Interviewer: The target is UPF0250 protein Lsha_0878, from Legionellaceae.

Target sequence: MTQTTLIEFPCDFPVKIIGTNSDAFFNDIKAIIDKHFPDFNYENLSQKPSEKNNYLAITATVPVNSKEMLDSFYRDLTKNPDVKMVL

Starting binder: MESLEELAKKLKEAKSEKEAYKVMRKILIKIEKILKKNDKAEFAGPVEGYADHHALYFSEERKENLIKAVEFLKKEGLIN

Co-folded model of the target and the binder:
Amino acid sequence: MTQTTLIEFPCDFPVKIIGTNSDAFFNDIKAIIDKHFPDFNYENLSQKPSEKNNYLAITATVPVNSKEMLDSFYRDLTKNPDVKMVL
Amino acid sequence: MESLEELAKKLKEAKSEKEAYKVMRKILIKIEKILKKNDKAEFAGPVEGYADHHALYFSEERKENLIKAVEFLKKEGLIN
């Protein structure tokens, strides 16, 4: 059976990351973004703390040229222990 | 109404990106609602438009991420 991808590259892909609301979490996410997208425009990063401030949702809209680039980014995000979800 | 556990099983069994897309979209929408209801950091903007965009991306790692997300919610006592 022929495999097809539903996503077309290049594209701007919004990745949502949820973790504990801490400087460590934010700095870890920033470091991972900088590693994978060294020219990332931080106007494309948004964040929203939960109402009680225990959790932080980060949305990074990243410029991806390939499925492999996106897979690599998700892998690094997922292995970080401060990350609760990568959506 | 399908549960997140039923959807996670369907995602594990999906045989094409088209099948996975439909299931992933439903999973993303349900996760967003659970996160909002339980003060776990909600997303800005319409969840359904966002879910449509995210479900276009399929990989085995993405599949495992969503399954892990469902397991996390279960461990937190947030799904029935």
């Amino acid at each position: 059976m022929t495999q097809t991808t539903l996503i077309e590259f290049p594209c701007d892909f919004p990745v949502k990351i949820i973790g504990t609301n801490s400087d460590a979490f934010f700095n870890d996410i920033k470091a991972i973004i900088d590693k994978h997208f060294p020219d990332f425009n931080y106007e494309n990063l948004s964040q929203k703390p939960s109402e009680k401030n225990n959790y932080l949702a980060i949305t990074a809209t990243v410029p991806v040229n390939s499925k492999e680039m996106l897979d690599s980014f998700y892998r690094d995000l997922t292995k970080n222990p401060d990350v609760k979800m990568v959506l | 109404m399908e549960s997140l556990e039923e959807l996670a099983k369907k995602l594990k069994e999906a045989k094409s990106e088209k099948e996975a897309y439909k299931v992933m979209r439903k999973i993303l929408i349900k996760i967003e609602k659970i996160l909002k209801k339980n003060d776990k950091a909600e997303f800005a903007g319409p969840v359904e438009g966002y879910a449509d965009h995210h479900a276009l991306y399929f990989s085995e790692e993405r599949k495992e991420n969503l399954i892990k997300a469902v397991e996390f919610l279960k461990k937190e006592g947030l799904i029935n």

Designer: Every structure and every effect on binding here is a computed prediction, not a measurement.

Interviewer: What does I31K+Y50M+N65S+F72Y do to the binder?

Designer: Predicted binding is weaker, so the starting design remains the current lead. In helix 3, Y50 lies against the target's P14 and K16 and hydrogen-bonds to the P14 backbone, whereas methionine makes no lasting contact. In helix 4, S65 trades a hydrogen bond with target T78 for contact with Y74, and Y72 keeps K84 and M85. K31, in helix 2, still meets target L87. The pose shifts, and no single substitution can be blamed.

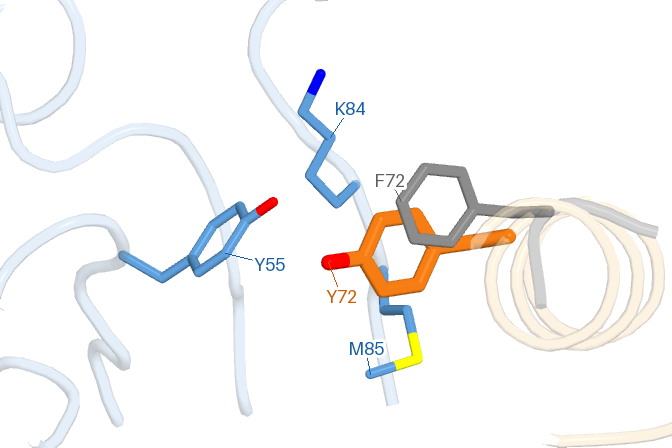
F72Y near target Y55, K84 and M85, with the old side chain gray, the new one orange and target residues blue. In every panel, a dashed line is a polar contact in that particular model; the text counts only contacts that most of the models share.

Interviewer: And K40R+L56F+S59H+A69K?

Designer: That is a large predicted loss. Loop residue 40 lets go of target Y55, and F56 in helix 3 loses I7, though its backbone bonds to T5. Loop residue 59 still touches target D71 but without its hydrogen bond. K69 in helix 4 adds a bond to the target's V86 backbone, yet the pose moves and binder I31 and L35 lose their hydrophobic contacts.

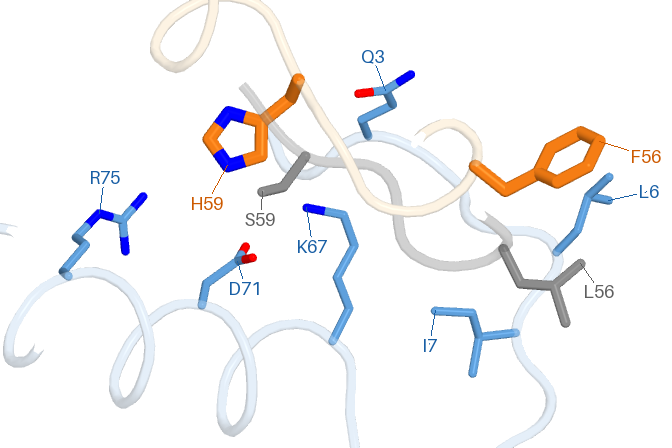
L56F and S59H with target L6, I7 and D71.

Interviewer: What about E42K alone?

Designer: Predicted binding is essentially unchanged, and it is not kept. This loop residue swaps a salt bridge with target K48 for one with E51, which may explain why either charge is tolerated.

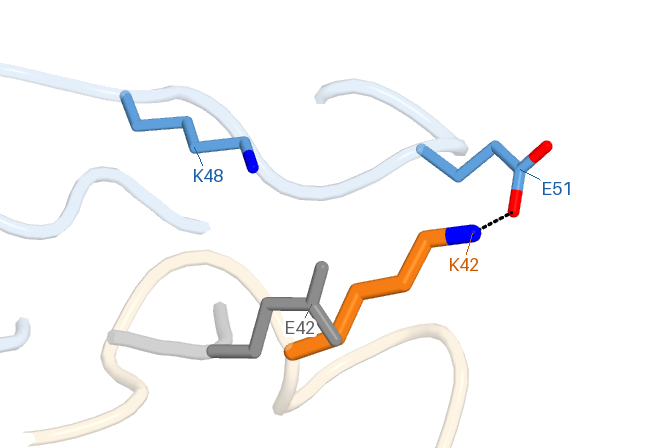
E42K with target K48 and E51.

Interviewer: How does E61T fare?

Designer: It outperforms in silico and becomes the current lead. In helix 4, glutamate forms a salt bridge with target R75, while threonine rests against Y74 and T78. A compact side chain may fit better against that target helix. Binder E32 also gains a salt bridge with target K16.

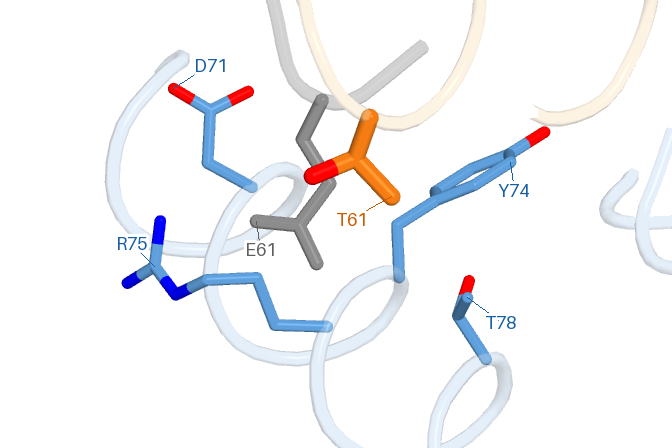
E61T with target Y74, R75 and T78.

Interviewer: What happens with D39G?

Designer: It is expected to be a weaker binder. The loop aspartate touches target S50, E51 and K52 and hydrogen-bonds to the backbone there. Glycine removes a like charge near E51 but gives up those contacts, and binder E42 loses its salt bridge with K48.

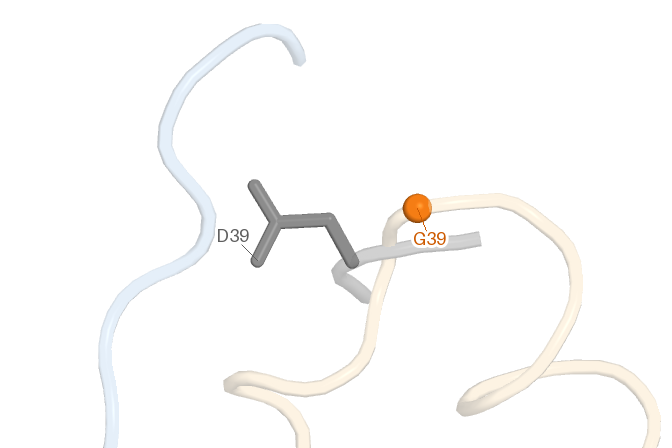
D39G, with the old binder laid onto the new pose and no target residue close enough to draw.

Interviewer: And Y50F+H54N+R62Y+N65S?

Designer: A predicted gain, and all four carry forward. F50 keeps target P14 and K16 and adds L87, while Y62 in helix 4 reaches L87 as well as Y74. N54 in helix 3 gives up K16 and L87 but retains F13 and the bond to the P14 backbone. S65 loses T78 but keeps a bond to the V86 backbone. Aromatic rings around the target's terminal leucine plausibly help, though no substitution is isolated.

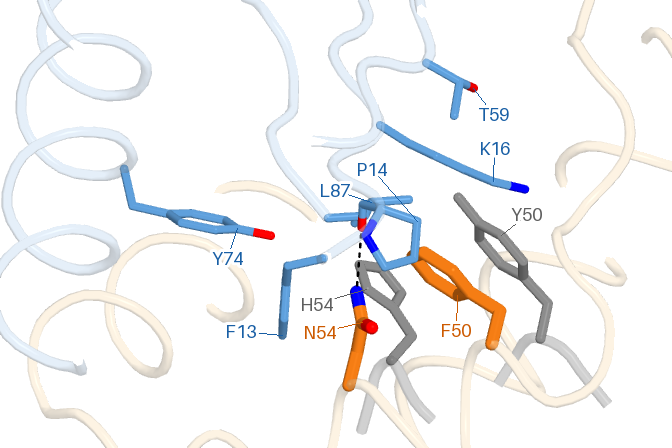
H54N and Y50F with target F13, P14, K16 and L87.

Interviewer: What does D39G do in this background?

Designer: Predicted binding stays about level, so the current lead stands. This time glycine forms a backbone-to-backbone hydrogen bond with target E51, perhaps making up for the lost side chain. Its effect seems to depend on the surrounding design.

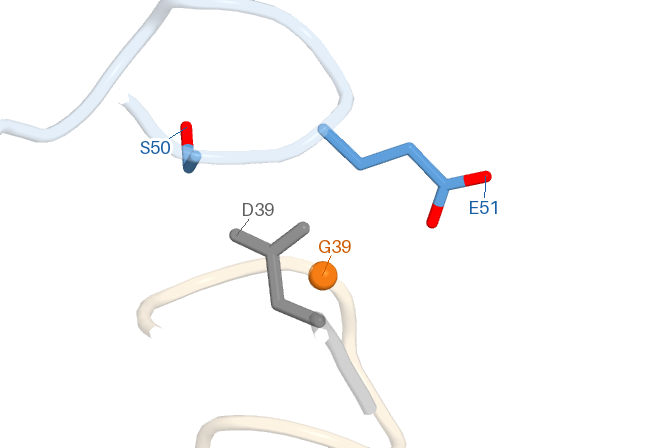
D39G with target S50 and E51.

Interviewer: And within A20G+I29L+I34V+D39G?

Designer: That mutant is expected to be a stronger binder and becomes the current lead. G39 again bonds to the target's E51 backbone. The other positions, in helix 2, have no persistent target contact before or after. Since D39G alone is neutral here, they may act indirectly, but the contacts do not explain the gain.

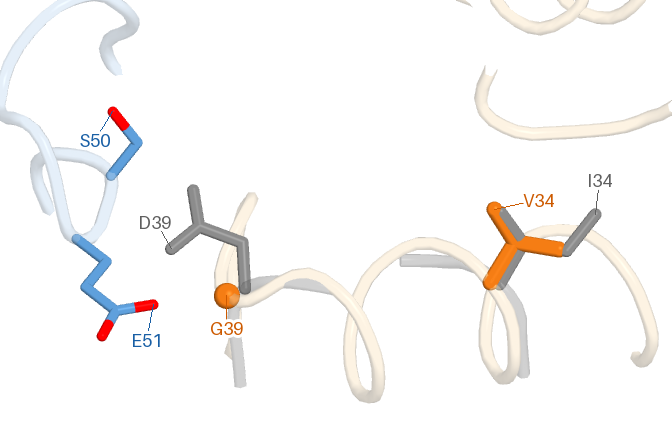
D39G and I34V with target S50 and E51.

Interviewer: What about K37D?

Designer: There is no appreciable predicted change, and K37 stays. Neither residue engages the target from this spot in helix 2, so the charge reversal probably goes unnoticed.

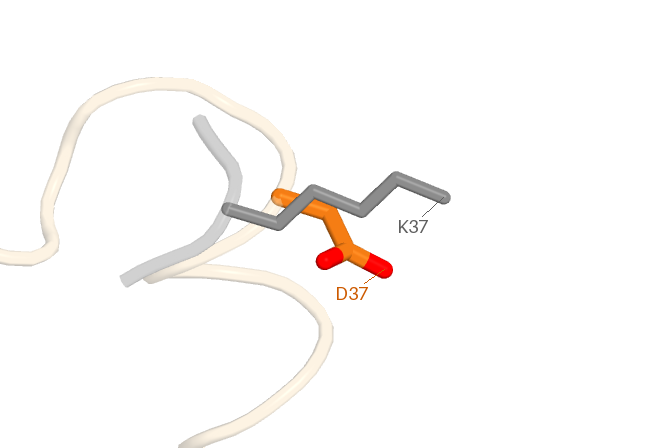
K37D, with no target residue close enough to draw.

Interviewer: How does S59N compare?

Designer: Predicted binding is far weaker. Both serine and asparagine hydrogen-bond to target D71, so the contacts offer no explanation. Histidine here also belongs to a much poorer mutant, suggesting that this loop position needs a small side chain.

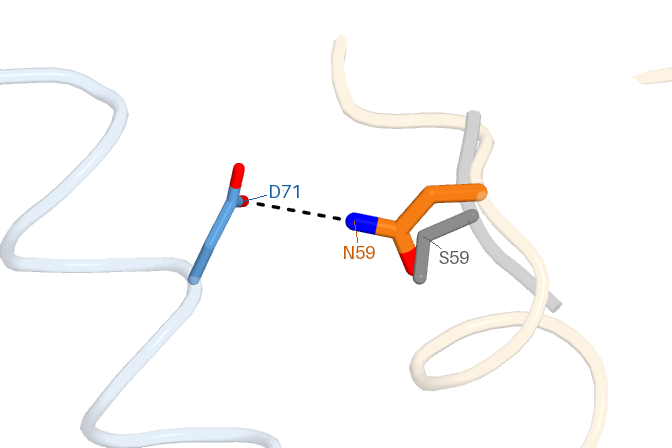
S59N with target D71, the old binder laid onto the new pose.

Interviewer: And A44D?

Designer: It outperforms in silico and is the new current lead. The loop alanine only grazes target S46, Q47, K48 and T59. Aspartate forms a salt bridge with K48, and that charge pairing is the likely benefit.

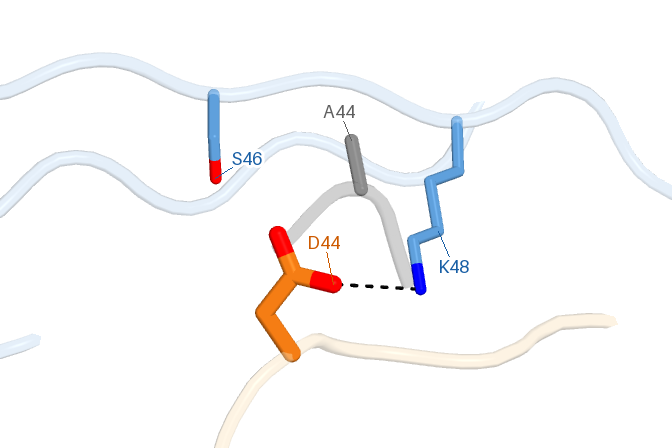
A44D with target S46 and K48, the old binder laid onto the new pose.

Interviewer: What comes of G39K+F50W+H53N+F72Q?

Designer: It performs about the same in silico and is not adopted. K39 replaces the backbone bond to target E51 with a salt bridge. W50 and Q72 keep their predecessors' partners, while N53 in helix 3 only brushes target F13. Binder E32 loses its salt bridge with K16, so gains and losses may cancel.

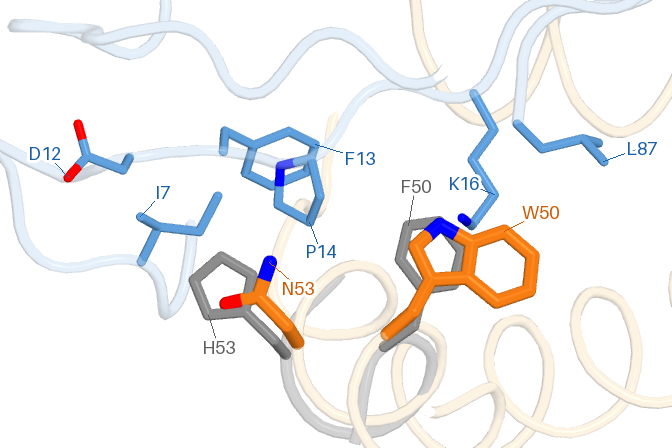
F50W and H53N with target F13, P14, K16 and L87.

Interviewer: And F72R by itself?

Designer: Predicted binding holds steady, and F72 stays. Arginine still lies along target K84 and M85, despite bringing a positive charge near the lysine. Its long stem may stand in for the ring.

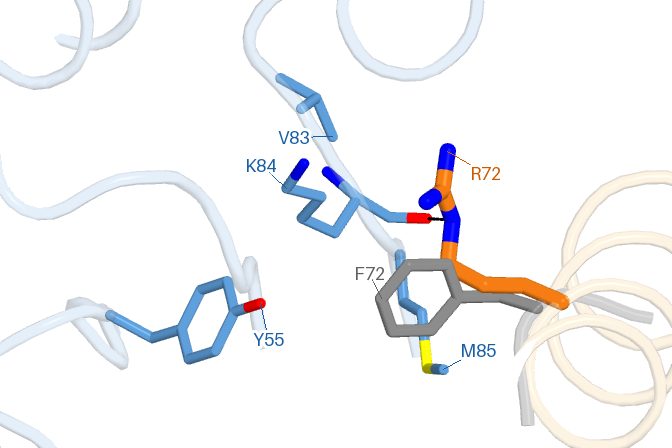
F72R with target K84 and M85.

Interviewer: How about T61V+A69M+L73Y+E76A?

Designer: This helix 4 mutant underperforms by a wide margin in silico. V61 stays against target D71 and Y74 but lacks the hydroxyl with which threonine now bonds to R75. M69 and Y73 both still meet target M85, where their bulk may cause crowding, and A76 loses a faint contact with Y55. The binder's E32 salt bridge and G39 backbone bond also vanish. The blame cannot be apportioned.

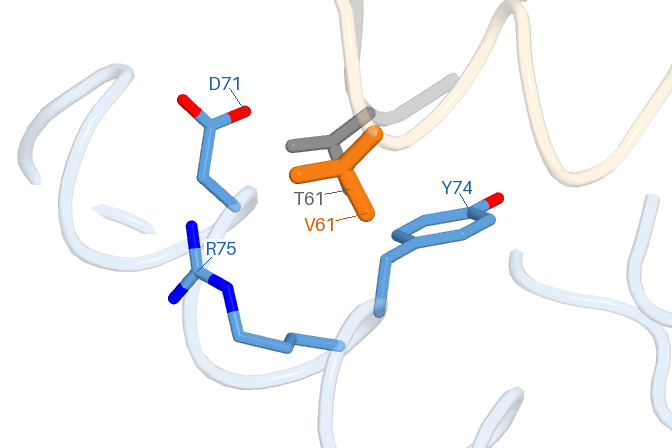
T61V with target D71, Y74 and R75.

Interviewer: What does L66I do?

Designer: It gives a predicted loss. Either side chain touches target L87 from helix 4, but binder F43 loses I18 and A57, and E32 loses its salt bridge with K16. Isoleucine branches nearer the backbone and may subtly alter how the binder sits.

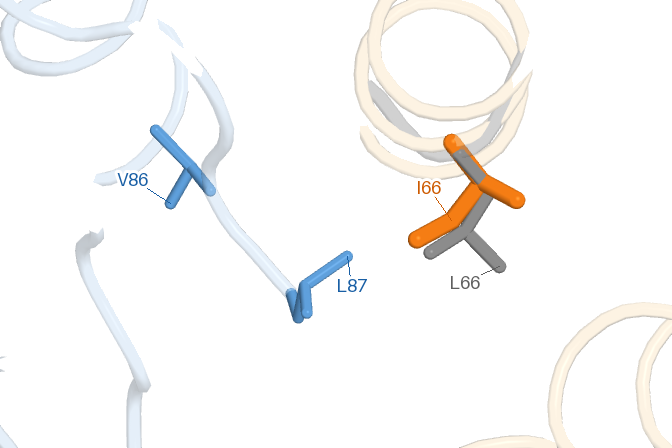
L66I with target V86 and L87.

Interviewer: And F43L+F50Y+L56K+S65A?

Designer: Predicted binding is weaker, so the current lead is unchanged. In the loop, L43 keeps target K16 but misses I18 and A57. K56 still touches L6 and I7 but loses the backbone bond to I7, and A65 cannot hydrogen-bond to V86 as serine does. Y50 adds a bond to the target's L87 backbone, apparently too little to compensate.

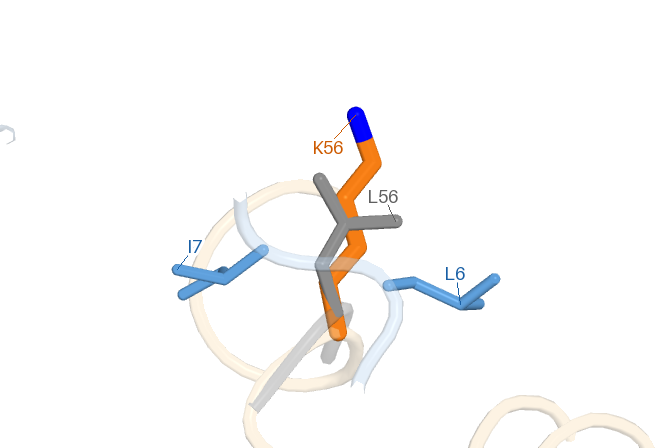
L56K with target L6 and I7.

Interviewer: Which design is best overall?

Designer: The one carrying A20G+I29L+I34V+D39G+A44D+Y50F+H54N+E61T+R62Y+N65S. It is expected to be a far stronger binder than the start, with a confidently modelled interface.

Final binder: MESLEELAKKLKEAKSEKEGYKVMRKILLKIEKVLKKNGKAEFDGPVEGFADHNALYFSETYKESLIKAVEFLKKEGLIN

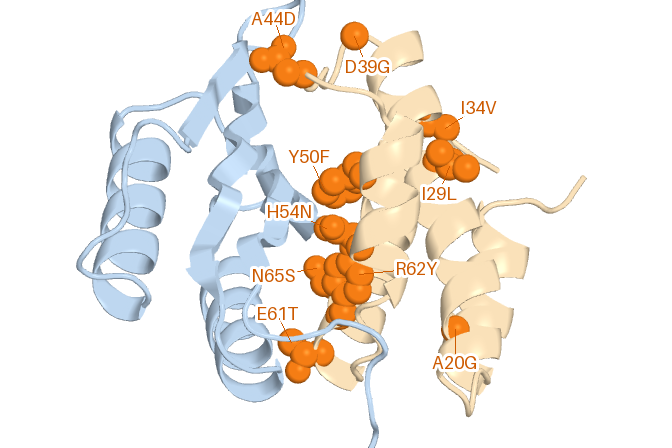
The final complex, with the target pale blue, the binder pale orange and side chains that differ from the start as orange spheres.

Interviewer: What does this target want from a binder?

Designer: The predictions favor hydrophobic cover over its strands. Binder I31, L35, A69 and L73 surround target M85, while F50, Y62 and L66 gather around L87, and F43 covers I18. Binder L56 holds the target's N-terminal loop, and Y57 lies against F13, L70 and Y74.

Facing the target's helix, they favor small hydroxyl side chains: binder S59 for D71 and T61 for R75. Binder N54 and S65 bond to the target's backbone, and acidic E32 and D44 pair with target K16 and K48. Binder positions 37, 42 and 72 appear tolerant.

They argue against enlarging S59 or putting isoleucine at 66. Less certainly, since those substitutions come in groups, they disfavor extra bulk at 69 and 73, losing the ring at 43 or 50, and removing the hydroxyl at 61 or 65.